An arginine, with two histidines for company, gives a charged corner to this site on bacterial 5-hydroxyisourate hydrolase. Much of the remaining surface is made of leucines and small polar residues, spread across strands and loops. The binder is an antibody Fv, and we follow a ranked series of its mutants, comparing each with the parent, the best design so far. Every structure and binding outcome here comes from prediction, and none has been measured.

Target sequence: MISTHILDTTKGVAAKGVAVTLEKQEGASWTKIGSDKTNADGRIVFDCPKVAGVYRLTFMVEDYFKGEEHFFMNTPIIFNIKNTERKYHVPMLLNPYGYSTYRGT

Starting antibody: VH: EVQLVQSGAEVKKPGASVKVSCKASGYTSGVYLVHWVRQAPGQGLEWIGGILPVQGQAKYRRKFQGRVTMTADTSTSTVYMELSSLRSEDTAVYYCTRGPVFPDDGYDDYWGQGTLVTVSS VL: DVQVTQSPSSLSASVGDRVTITCRSSQSIKPSSEYNTLSWYLHKPGKAPQLLIYGISNRASGVPDRFSGSGSGTDFTLTISSLQPEDFATYYCLQQSLWSWTFGQGTKVEIK

This is the structural model for those sequences.
């Protein structure tokens, strides 16, 4: 339903073991849908309800860098789902001082 | 439909530099890599390096490290490859090509038309 | 430093023949790896290379079904089941990761 894929663009490898939390907005607060760590291929698939609304993926990138010099701690990415009949892929291209994210295919 | 349009042919002397451009035209979306590949007369295809324009990162084949620089101008959808300290064996057709960041999910097979660089004394 | 070796370097064949080209990579390529894979290209003089096979065995859009790719580990094969006049060209395998591409030396397929 909702998936992510994290690439360490400096090392050119999957970012294994990154914790990611998926939440759905409920009024003024956030309800947890799931939490997992990226597998050896840098992937997570979240099983989530087919419900339109505002979702947040939070990538816990601090622990991935394990005391290496880096800038970002945890990075929330907020997006809106209107069409519940499609799957959504939200990748992250990660380096110590930056990230890029987009809606994948 | 995406088209990659490269700058025109160049004639250079040994020791000079050349800068080739590769501009994407048409509808473009997503995050992609741009690779540079050359073919010298009578030779096979040779990878030079690649650039990730969204982050500005580039990596080069070791053979070219120190002689090549790749840059991107995302505002114009253009990438550049500059090769310095040219030698006669750098005479080749230079291609840019574009692909997805995750290569096994499928490919767009977009190539520039090629740019002939001739290095002669 | 990945090395990629094709075999044969050239071959002569007739229209209708089955043609097999092999590719060996010094680095193992696992099917589940998204960052280390193998592709096949066709190249004719004066034209840009054309993608035939990506991800070891997937045909690119518009590529006829006479082209197939197979293999695992370090050994890979491109097969043309019934050679057509437009298939006389040079074929390249490409081992690729995010930041490194290595072409094989090419296999020239010539008319007999």
């Amino acid at each position: 339903m909702i998936s992510t894929h994290i690439l360490d663009t400096t090392k050119g490898v999957a970012a294994k073991g990154v914790a990611v939390t998926l939440e759905k907005q409920e009024g003024a607060s956030w309800t947890k849908i799931g939490s997992d760590k990226t597998n050896a291929d840098g992937r997570i698939v979240f099983d989530c309800p087919k419900v339109a609304g505002v979702y947040r993926l939070t990538f816990m990138v601090e622990d991935y860098f394990k005391g290496e010099e880096h800038f970002f701690m945890n990075t929330p990415i907020i997006f809106n789902i209107k069409n519940t009949e499609r799957k959504y892929h939200v990748p992250m291209l990660l380096n110590p001082y930056g990230y890029s994210t987009y809606r994948g295919t | 439909e995406v088209q990659l349009v490269q700058s025109g042919a160049e004639v250079k002397k040994p020791g000079a530099s050349v800068k080739v451009s590769c501009k994407a035209s048409g509808y473009t979306s997503g995050v992609y890599l741009v690779h540079w590949v050359r073919q010298a007369p009578g030779q096979g295809l040779e990878w030079i390096g690649g650039i990730l324009p969204v982050q500005g990162q580039a990596k080069y084949r070791r053979k070219f490290q120190g002689r090549v620089t790749m840059t991107a101008d995302t505002s114009t959808s253009t990438v550049y490859m500059e090769l310095s300290s040219l030698r006669s064996e750098d005479t080749a057709v230079y291609y840019c090509t574009r692909g997805p960041v995750f290569p096994d999910d499928g490919y767009d097979d977009y190539w520039g038309q090629g740019t002939l660089v001739t290095v002669s004394s | 430093d990945v090395q990629v070796t094709q075999s044969p370097s050239s071959l002569s064949a007739s229209v209708g023949d089955r043609v097999t080209i092999t590719c060996r990579s010094s680095q193992s390529i696992k099917p589940s790896s998204e960052y280390n894979t193998l592709s096949w290209y066709l190249h004719k003089p004066g034209k840009a290379p054309q993608l035939l096979i990506y991800g070891i065995s997937n045909r690119a859009s518009g590529v006829p079904d006479r082209f197939s790719g197979s293999g695992s580990g370090t050994d890979f094969t491109l097969t043309i089941s019934s050679l057509q006049p437009e298939d006389f060209a040079t074929y390249y395998c490409l081992q690729q990761s995010l930041w490194s591409w290595t072409f094989g030396q090419g296999t020239k397929v010539e008319i007999k």

Residues are numbered sequentially along each chain, without a special antibody scheme.

Problem: Heavy-chain Q57, in CDR-H2, hydrogen bonds to target T9. What is the expected binding outcome of Q57E?

Solution: Probably unchanged binding, so the parent stays. The glutamate only grazes target T9 and T10, which suggests that this hydrogen bond is dispensable.

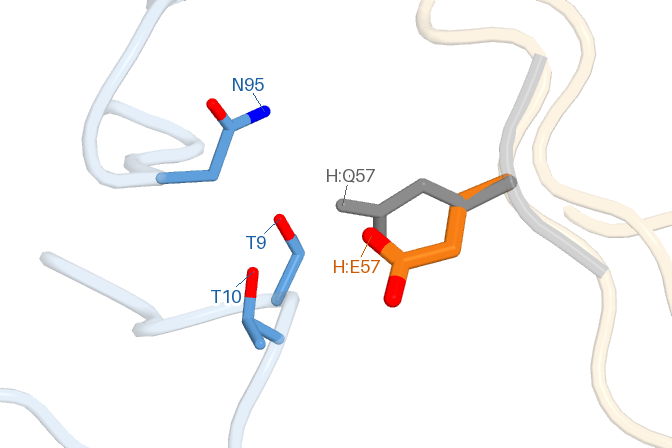
Heavy-chain Q57E, with the old side chain in gray, the new one in orange, and target T9, T10 and N95 in blue. Only one of the repeated predictions is pictured each time, with dashes for its possible hydrogen bonds; only those that persist from model to model count as bonds in the text.

Problem: Heavy-chain D105, in CDR-H3, forms a salt bridge with target R43. Does the antibody bind better with D105Y?

Solution: No, it is predicted to bind about the same, and the parent stays. The tyrosine hydrogen bonds to the backbone of target T105. Elsewhere, contacts appear with target V13 and the T9 backbone, while heavy-chain V101 leaves target L93. The gains and losses may cancel.

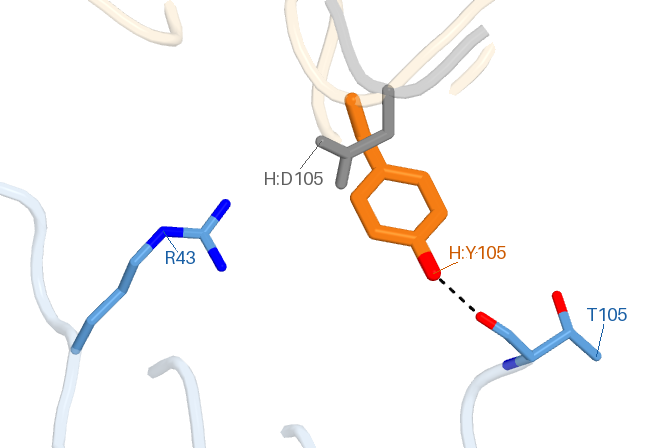
Heavy-chain D105Y beside target R43 and T105.

Problem: Light-chain E34, in CDR-L1, also forms a salt bridge with target R43. Is the E34P mutant a better binder than the parent?

Solution: No, the two are predicted to be on par, so E34 remains. Proline makes no lasting contact with the target, implying that this particular charge pair adds little.

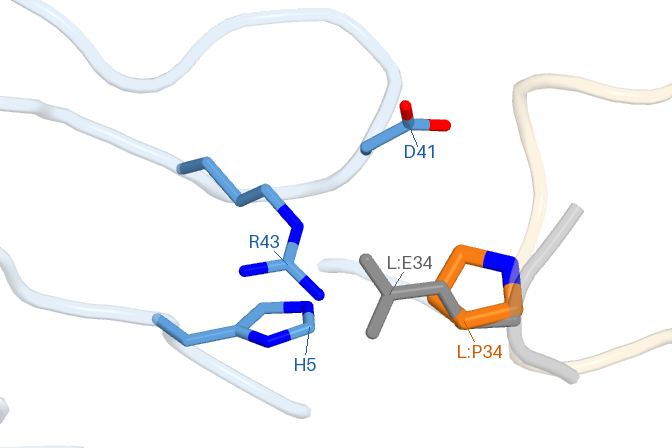
Light-chain E34P with target H5, D41 and R43.

Problem: Heavy-chain Q55, in CDR-H2, hydrogen bonds to target T9, N95 and the backbone of L93. What is the effect of Q55P on binding?

Solution: Negative, by prediction, and the mutant is dropped. Its placement on the target is too uncertain for contacts to be read. Proline cannot supply glutamine's hydrogen bonds, and its ring may also distort the loop.

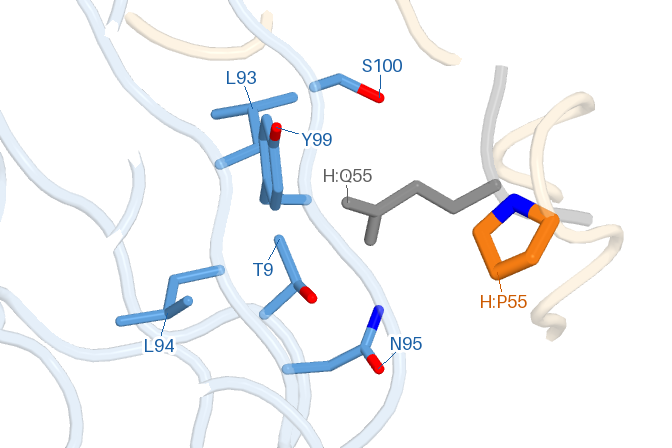
Heavy-chain Q55P with target T9, L93, N95 and nearby residues.

Problem: Heavy-chain Q55 therefore still bonds to target T9, N95 and the L93 backbone. Would Q55F hurt how the antibody sticks?

Solution: No, it is predicted to help a great deal, and this mutant becomes the parent. Phenylalanine lies against target T9, L93, N95, G98, Y99 and S100, while heavy-chain V54 eases away from target S100. A broad ring probably gains more by covering this patch than glutamine gains from hydrogen bonds that water could also supply.

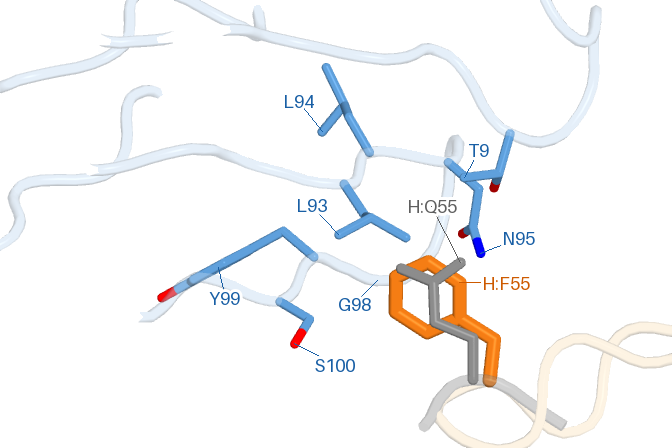
Heavy-chain Q55F with target T9, L93 to N95, and G98 to S100.

Problem: Next door, heavy-chain V54 now only brushes target L93 and S100. What should we expect from V54T?

Solution: Probably diminished binding in the model, so valine stays. The similarly sized but more polar threonine just reaches target S100. Such faint contacts do not explain the decline.

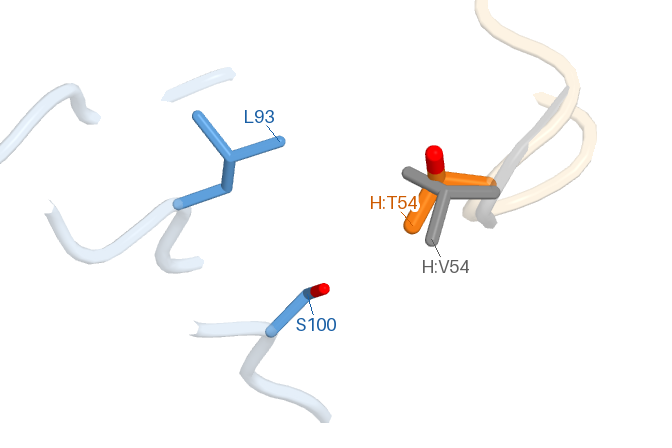
Heavy-chain V54T near target L93 and S100.

Problem: Light-chain Y35, in CDR-L1, hydrogen bonds to target H5 and rests against H5, L7 and A14. Does Y35H make the antibody bind better?

Solution: No, predicted binding is worse, and tyrosine is kept. Histidine retains only the contact with target A14. Its smaller ring seems unable to span the same stretch of surface.

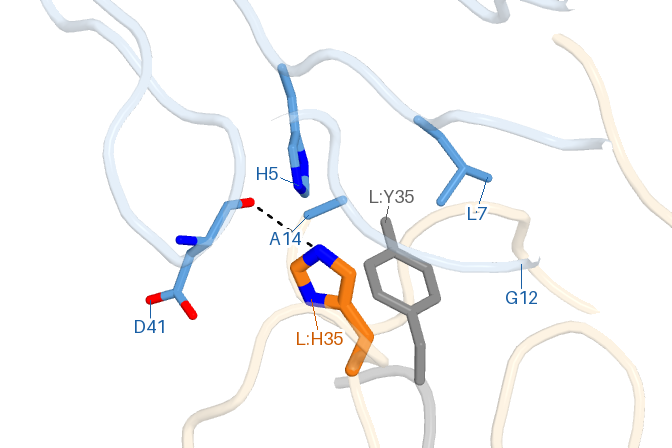
Light-chain Y35H with target H5, L7, G12, A14 and D41.

Problem: In the current parent, heavy-chain D104 in CDR-H3 forms a salt bridge with target R43, hydrogen bonds to H5 and H89, and leans on H89. Its backbone bonds to target T105. Is the D104E version a better binder?

Solution: Yes, it is the better binder by prediction and becomes the parent. Glutamate keeps all those contacts and also presses against target H5, which light-chain Y35 releases. The extra methylene may let the acid settle more comfortably among its partners.

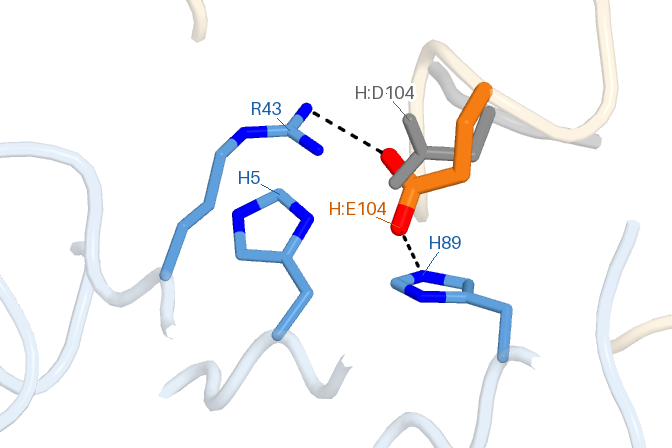
Heavy-chain D104E with target H5, R43 and H89.

Problem: Heavy-chain E104 now engages target H5, R43, H89 and T105. What is the effect of E104L on binding?

Solution: Strongly negative in the prediction, so the parent stands. Leucine finds no stable contact, and heavy-chain F102 and D105 both lose hold of target Y102. Light-chain Y35 regains its bond to target H5, evidently without making up the loss. A hydrocarbon side chain probably has little to offer this polar cluster.

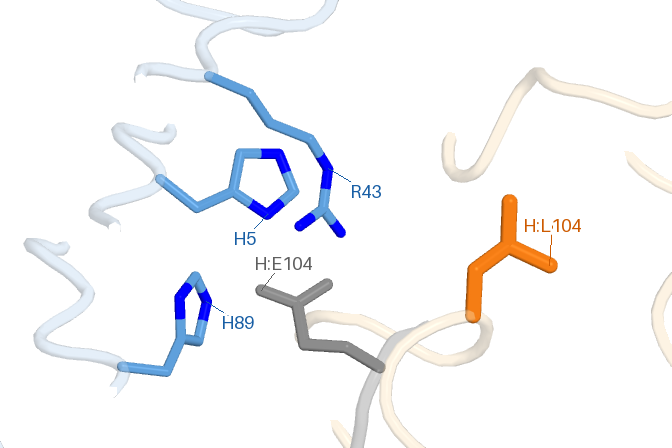
Heavy-chain E104L with target H5, R43 and H89.

Problem: Heavy-chain Q57 both hydrogen bonds to target T9 and rests against it. Would Q57Y hurt the antibody's grip?

Solution: Yes, it is predicted to hurt, and glutamine remains. Tyrosine sits against target T10 instead. Glutamate gives up the same hydrogen bond harmlessly in an earlier parent, so the ring's bulk is the likelier problem.

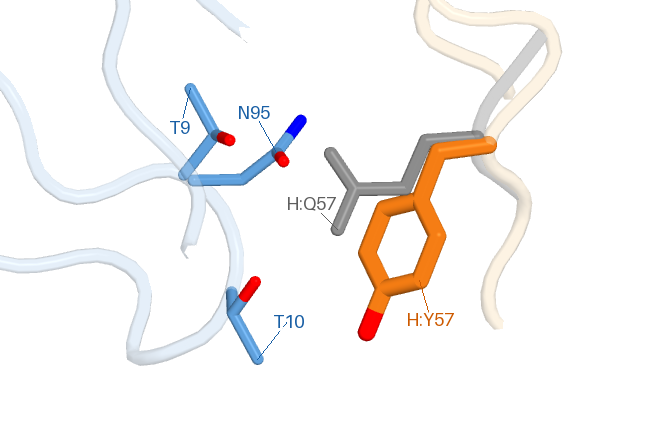
Heavy-chain Q57Y beside target T9, T10 and N95.

Problem: Heavy-chain E104 pairs its charge with target R43 and bonds to H5, H89 and T105. What is the expected outcome of E104Q?

Solution: Greatly diminished binding is expected, so glutamate stays. Glutamine hydrogen bonds to target R43 and H89 and still leans on H89, but the salt bridge and the contacts with H5 and T105 are gone. Because the amide is nearly the same shape as the acid, the comparison points to negative charge as the important property.

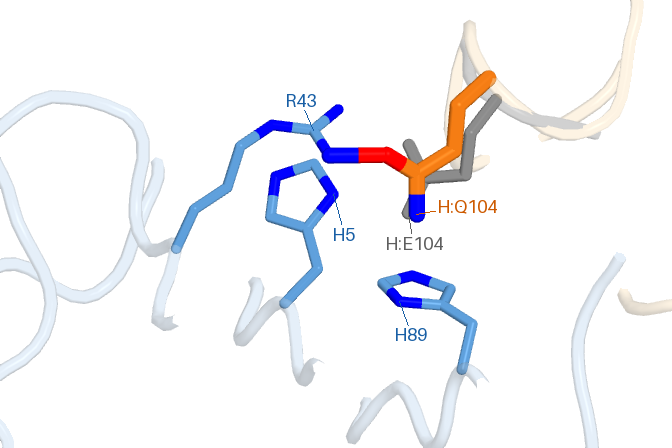
Heavy-chain E104Q with target H5, R43 and H89.

Problem: Heavy-chain E104 still holds target H5, R43, H89 and T105. Does the antibody bind better with E104H?

Solution: No, its computed binding is far worse, and the parent is retained. Histidine has no consistent partner, and as with leucine, the neighboring loop residues lose target Y102. A mostly neutral ring is probably a poor substitute for an acid facing arginine.

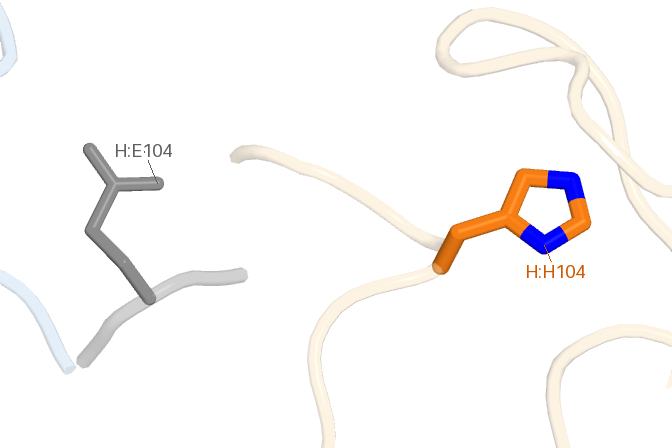
Heavy-chain E104H, with the parent laid onto the mutant's pose.

Problem: Heavy-chain V31, in CDR-H1, sits against target L93 and Y102. Is the V31P mutant a better binder than the parent?

Solution: Yes, it is predicted to be better and takes over as parent. Proline touches the same residues, while heavy-chain Q57 adds a hydrogen bond to target T10 and light-chain Y35 returns to target H5. Proline may steady the loop in a useful shape, although its own contacts do not account for the gain.

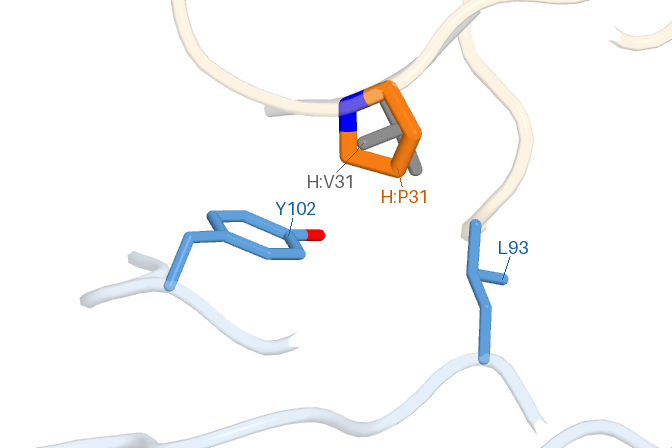
Heavy-chain V31P beside target L93 and Y102.

Problem: In this parent too, heavy-chain E104 contacts target H5, R43, H89 and T105. What does E104D do to binding?

Solution: Neutral is the prediction, so glutamate carries forward. Aspartate preserves the salt bridge and hydrogen bonds, giving up only the close fit against target H5. Glutamate's earlier advantage does not reappear with heavy-chain P31 present, which suggests that length matters less consistently than charge.

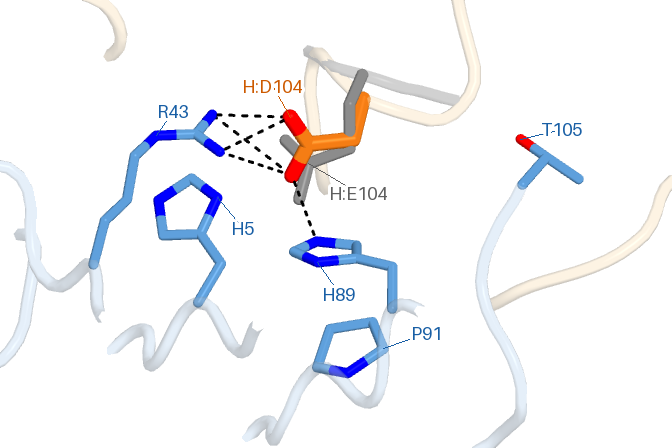
Heavy-chain E104D with target H5, R43, H89, P91 and T105.

Problem: Heavy-chain L52, in CDR-H2, nestles against target T9 and L93. Would L52G hurt how the antibody sticks?

Solution: Yes, it is predicted to hurt badly, and leucine stays. No reliable arrangement of the complex emerges. Removing the side chain plausibly leaves a gap over target L93 and makes the loop more flexible.

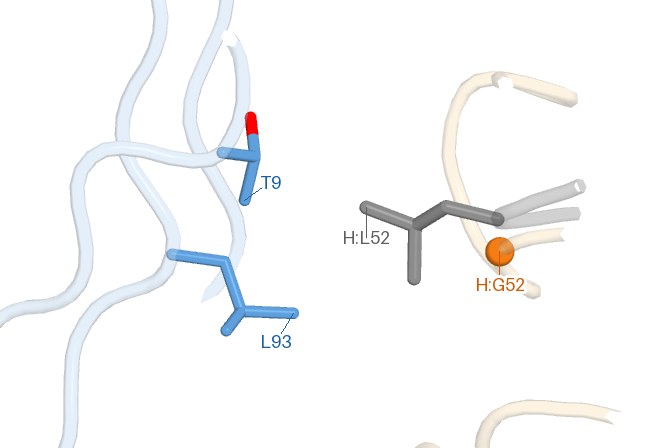
Heavy-chain L52G with target T9 and L93.

Problem: Light-chain Q96, in CDR-L3, has no persistent contact with the target. What outcome should we expect from Q96N?

Solution: Probably diminished binding, according to the prediction, so the parent stays. Asparagine does not engage the target either, yet heavy-chain K59 loses its bond to the backbone of target T10, and heavy-chain E104 loses its bond to target T105. Glutamine may help position the binding loops from behind.

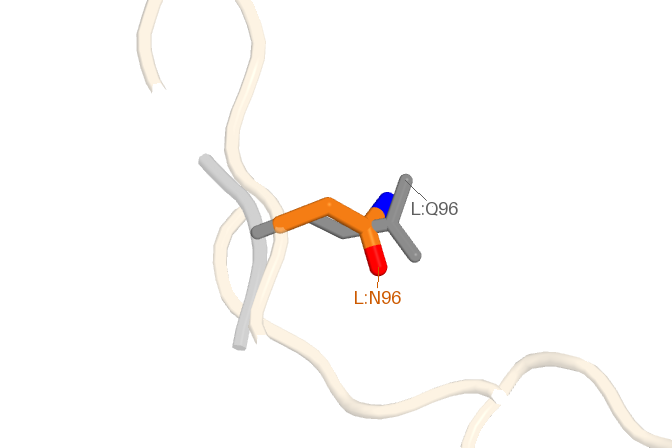
A close view of light-chain Q96N.

Problem: Heavy-chain F55 covers target T9, L93, N95, G98, Y99 and S100. Does the antibody bind better with F55Q?

Solution: No, modelled binding is worse, and phenylalanine is kept. Glutamine recovers its hydrogen bonds to target T9, N95 and the L93 backbone, but heavy-chain Q57 and E104 lose their bonds to target T10 and T105, respectively. Again, the patch appears to prefer aromatic coverage.

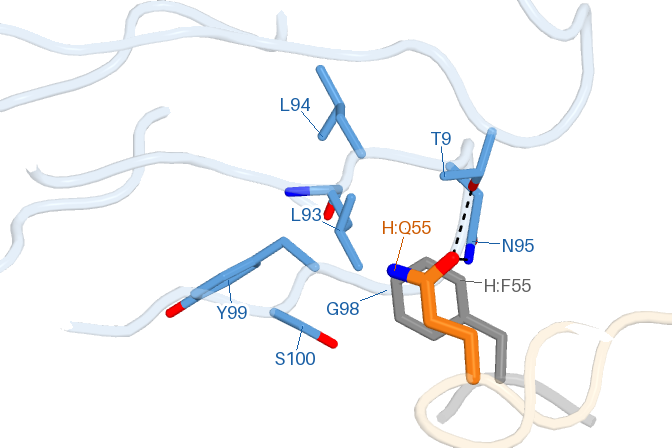
Heavy-chain F55Q with target T9, L93 to N95, and G98 to S100.

The best design overall carries the heavy-chain replacements V31P, Q55F and D104E. It is predicted to bind far better than the start, and its interface is modelled with confidence.

Final antibody: VH: EVQLVQSGAEVKKPGASVKVSCKASGYTSGPYLVHWVRQAPGQGLEWIGGILPVFGQAKYRRKFQGRVTMTADTSTSTVYMELSSLRSEDTAVYYCTRGPVFPEDGYDDYWGQGTLVTVSS VL: DVQVTQSPSSLSASVGDRVTITCRSSQSIKPSSEYNTLSWYLHKPGKAPQLLIYGISNRASGVPDRFSGSGSGTDFTLTISSLQPEDFATYYCLQQSLWSWTFGQGTKVEIK

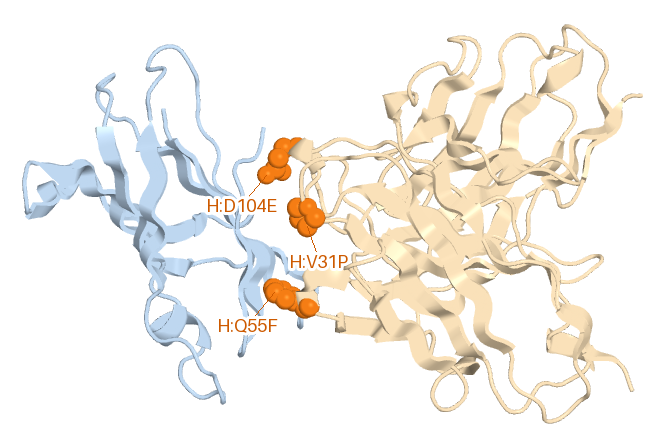
The final complex, with the target in pale blue, the antibody in pale orange, and side chains that differ from the start as orange spheres.

What does this target want from a binder? The predictions favor nonpolar coverage around target L93, with an aromatic ring at heavy-chain 55, leucine at 52 and proline at 31. Heavy-chain V101 and F102 also cover this area, though neither is varied here. Facing target H5, R43 and H89, the predictions strongly favor an acid at heavy-chain 104, where glutamate matches or beats aspartate. They also prefer tyrosine to histidine at light-chain 35, across target H5, L7 and A14.

The costliest changes in the models are removing the charge at heavy-chain 104 and stripping heavy-chain 52 to glycine. The predictions also argue against proline at heavy-chain 55, tyrosine at 57, threonine at 54 and asparagine at light-chain 96. By contrast, the starting salt bridges from heavy-chain D105 and light-chain E34 can each be given up at little predicted cost, so the acid to preserve opposite target R43 is the one that also reaches both histidines.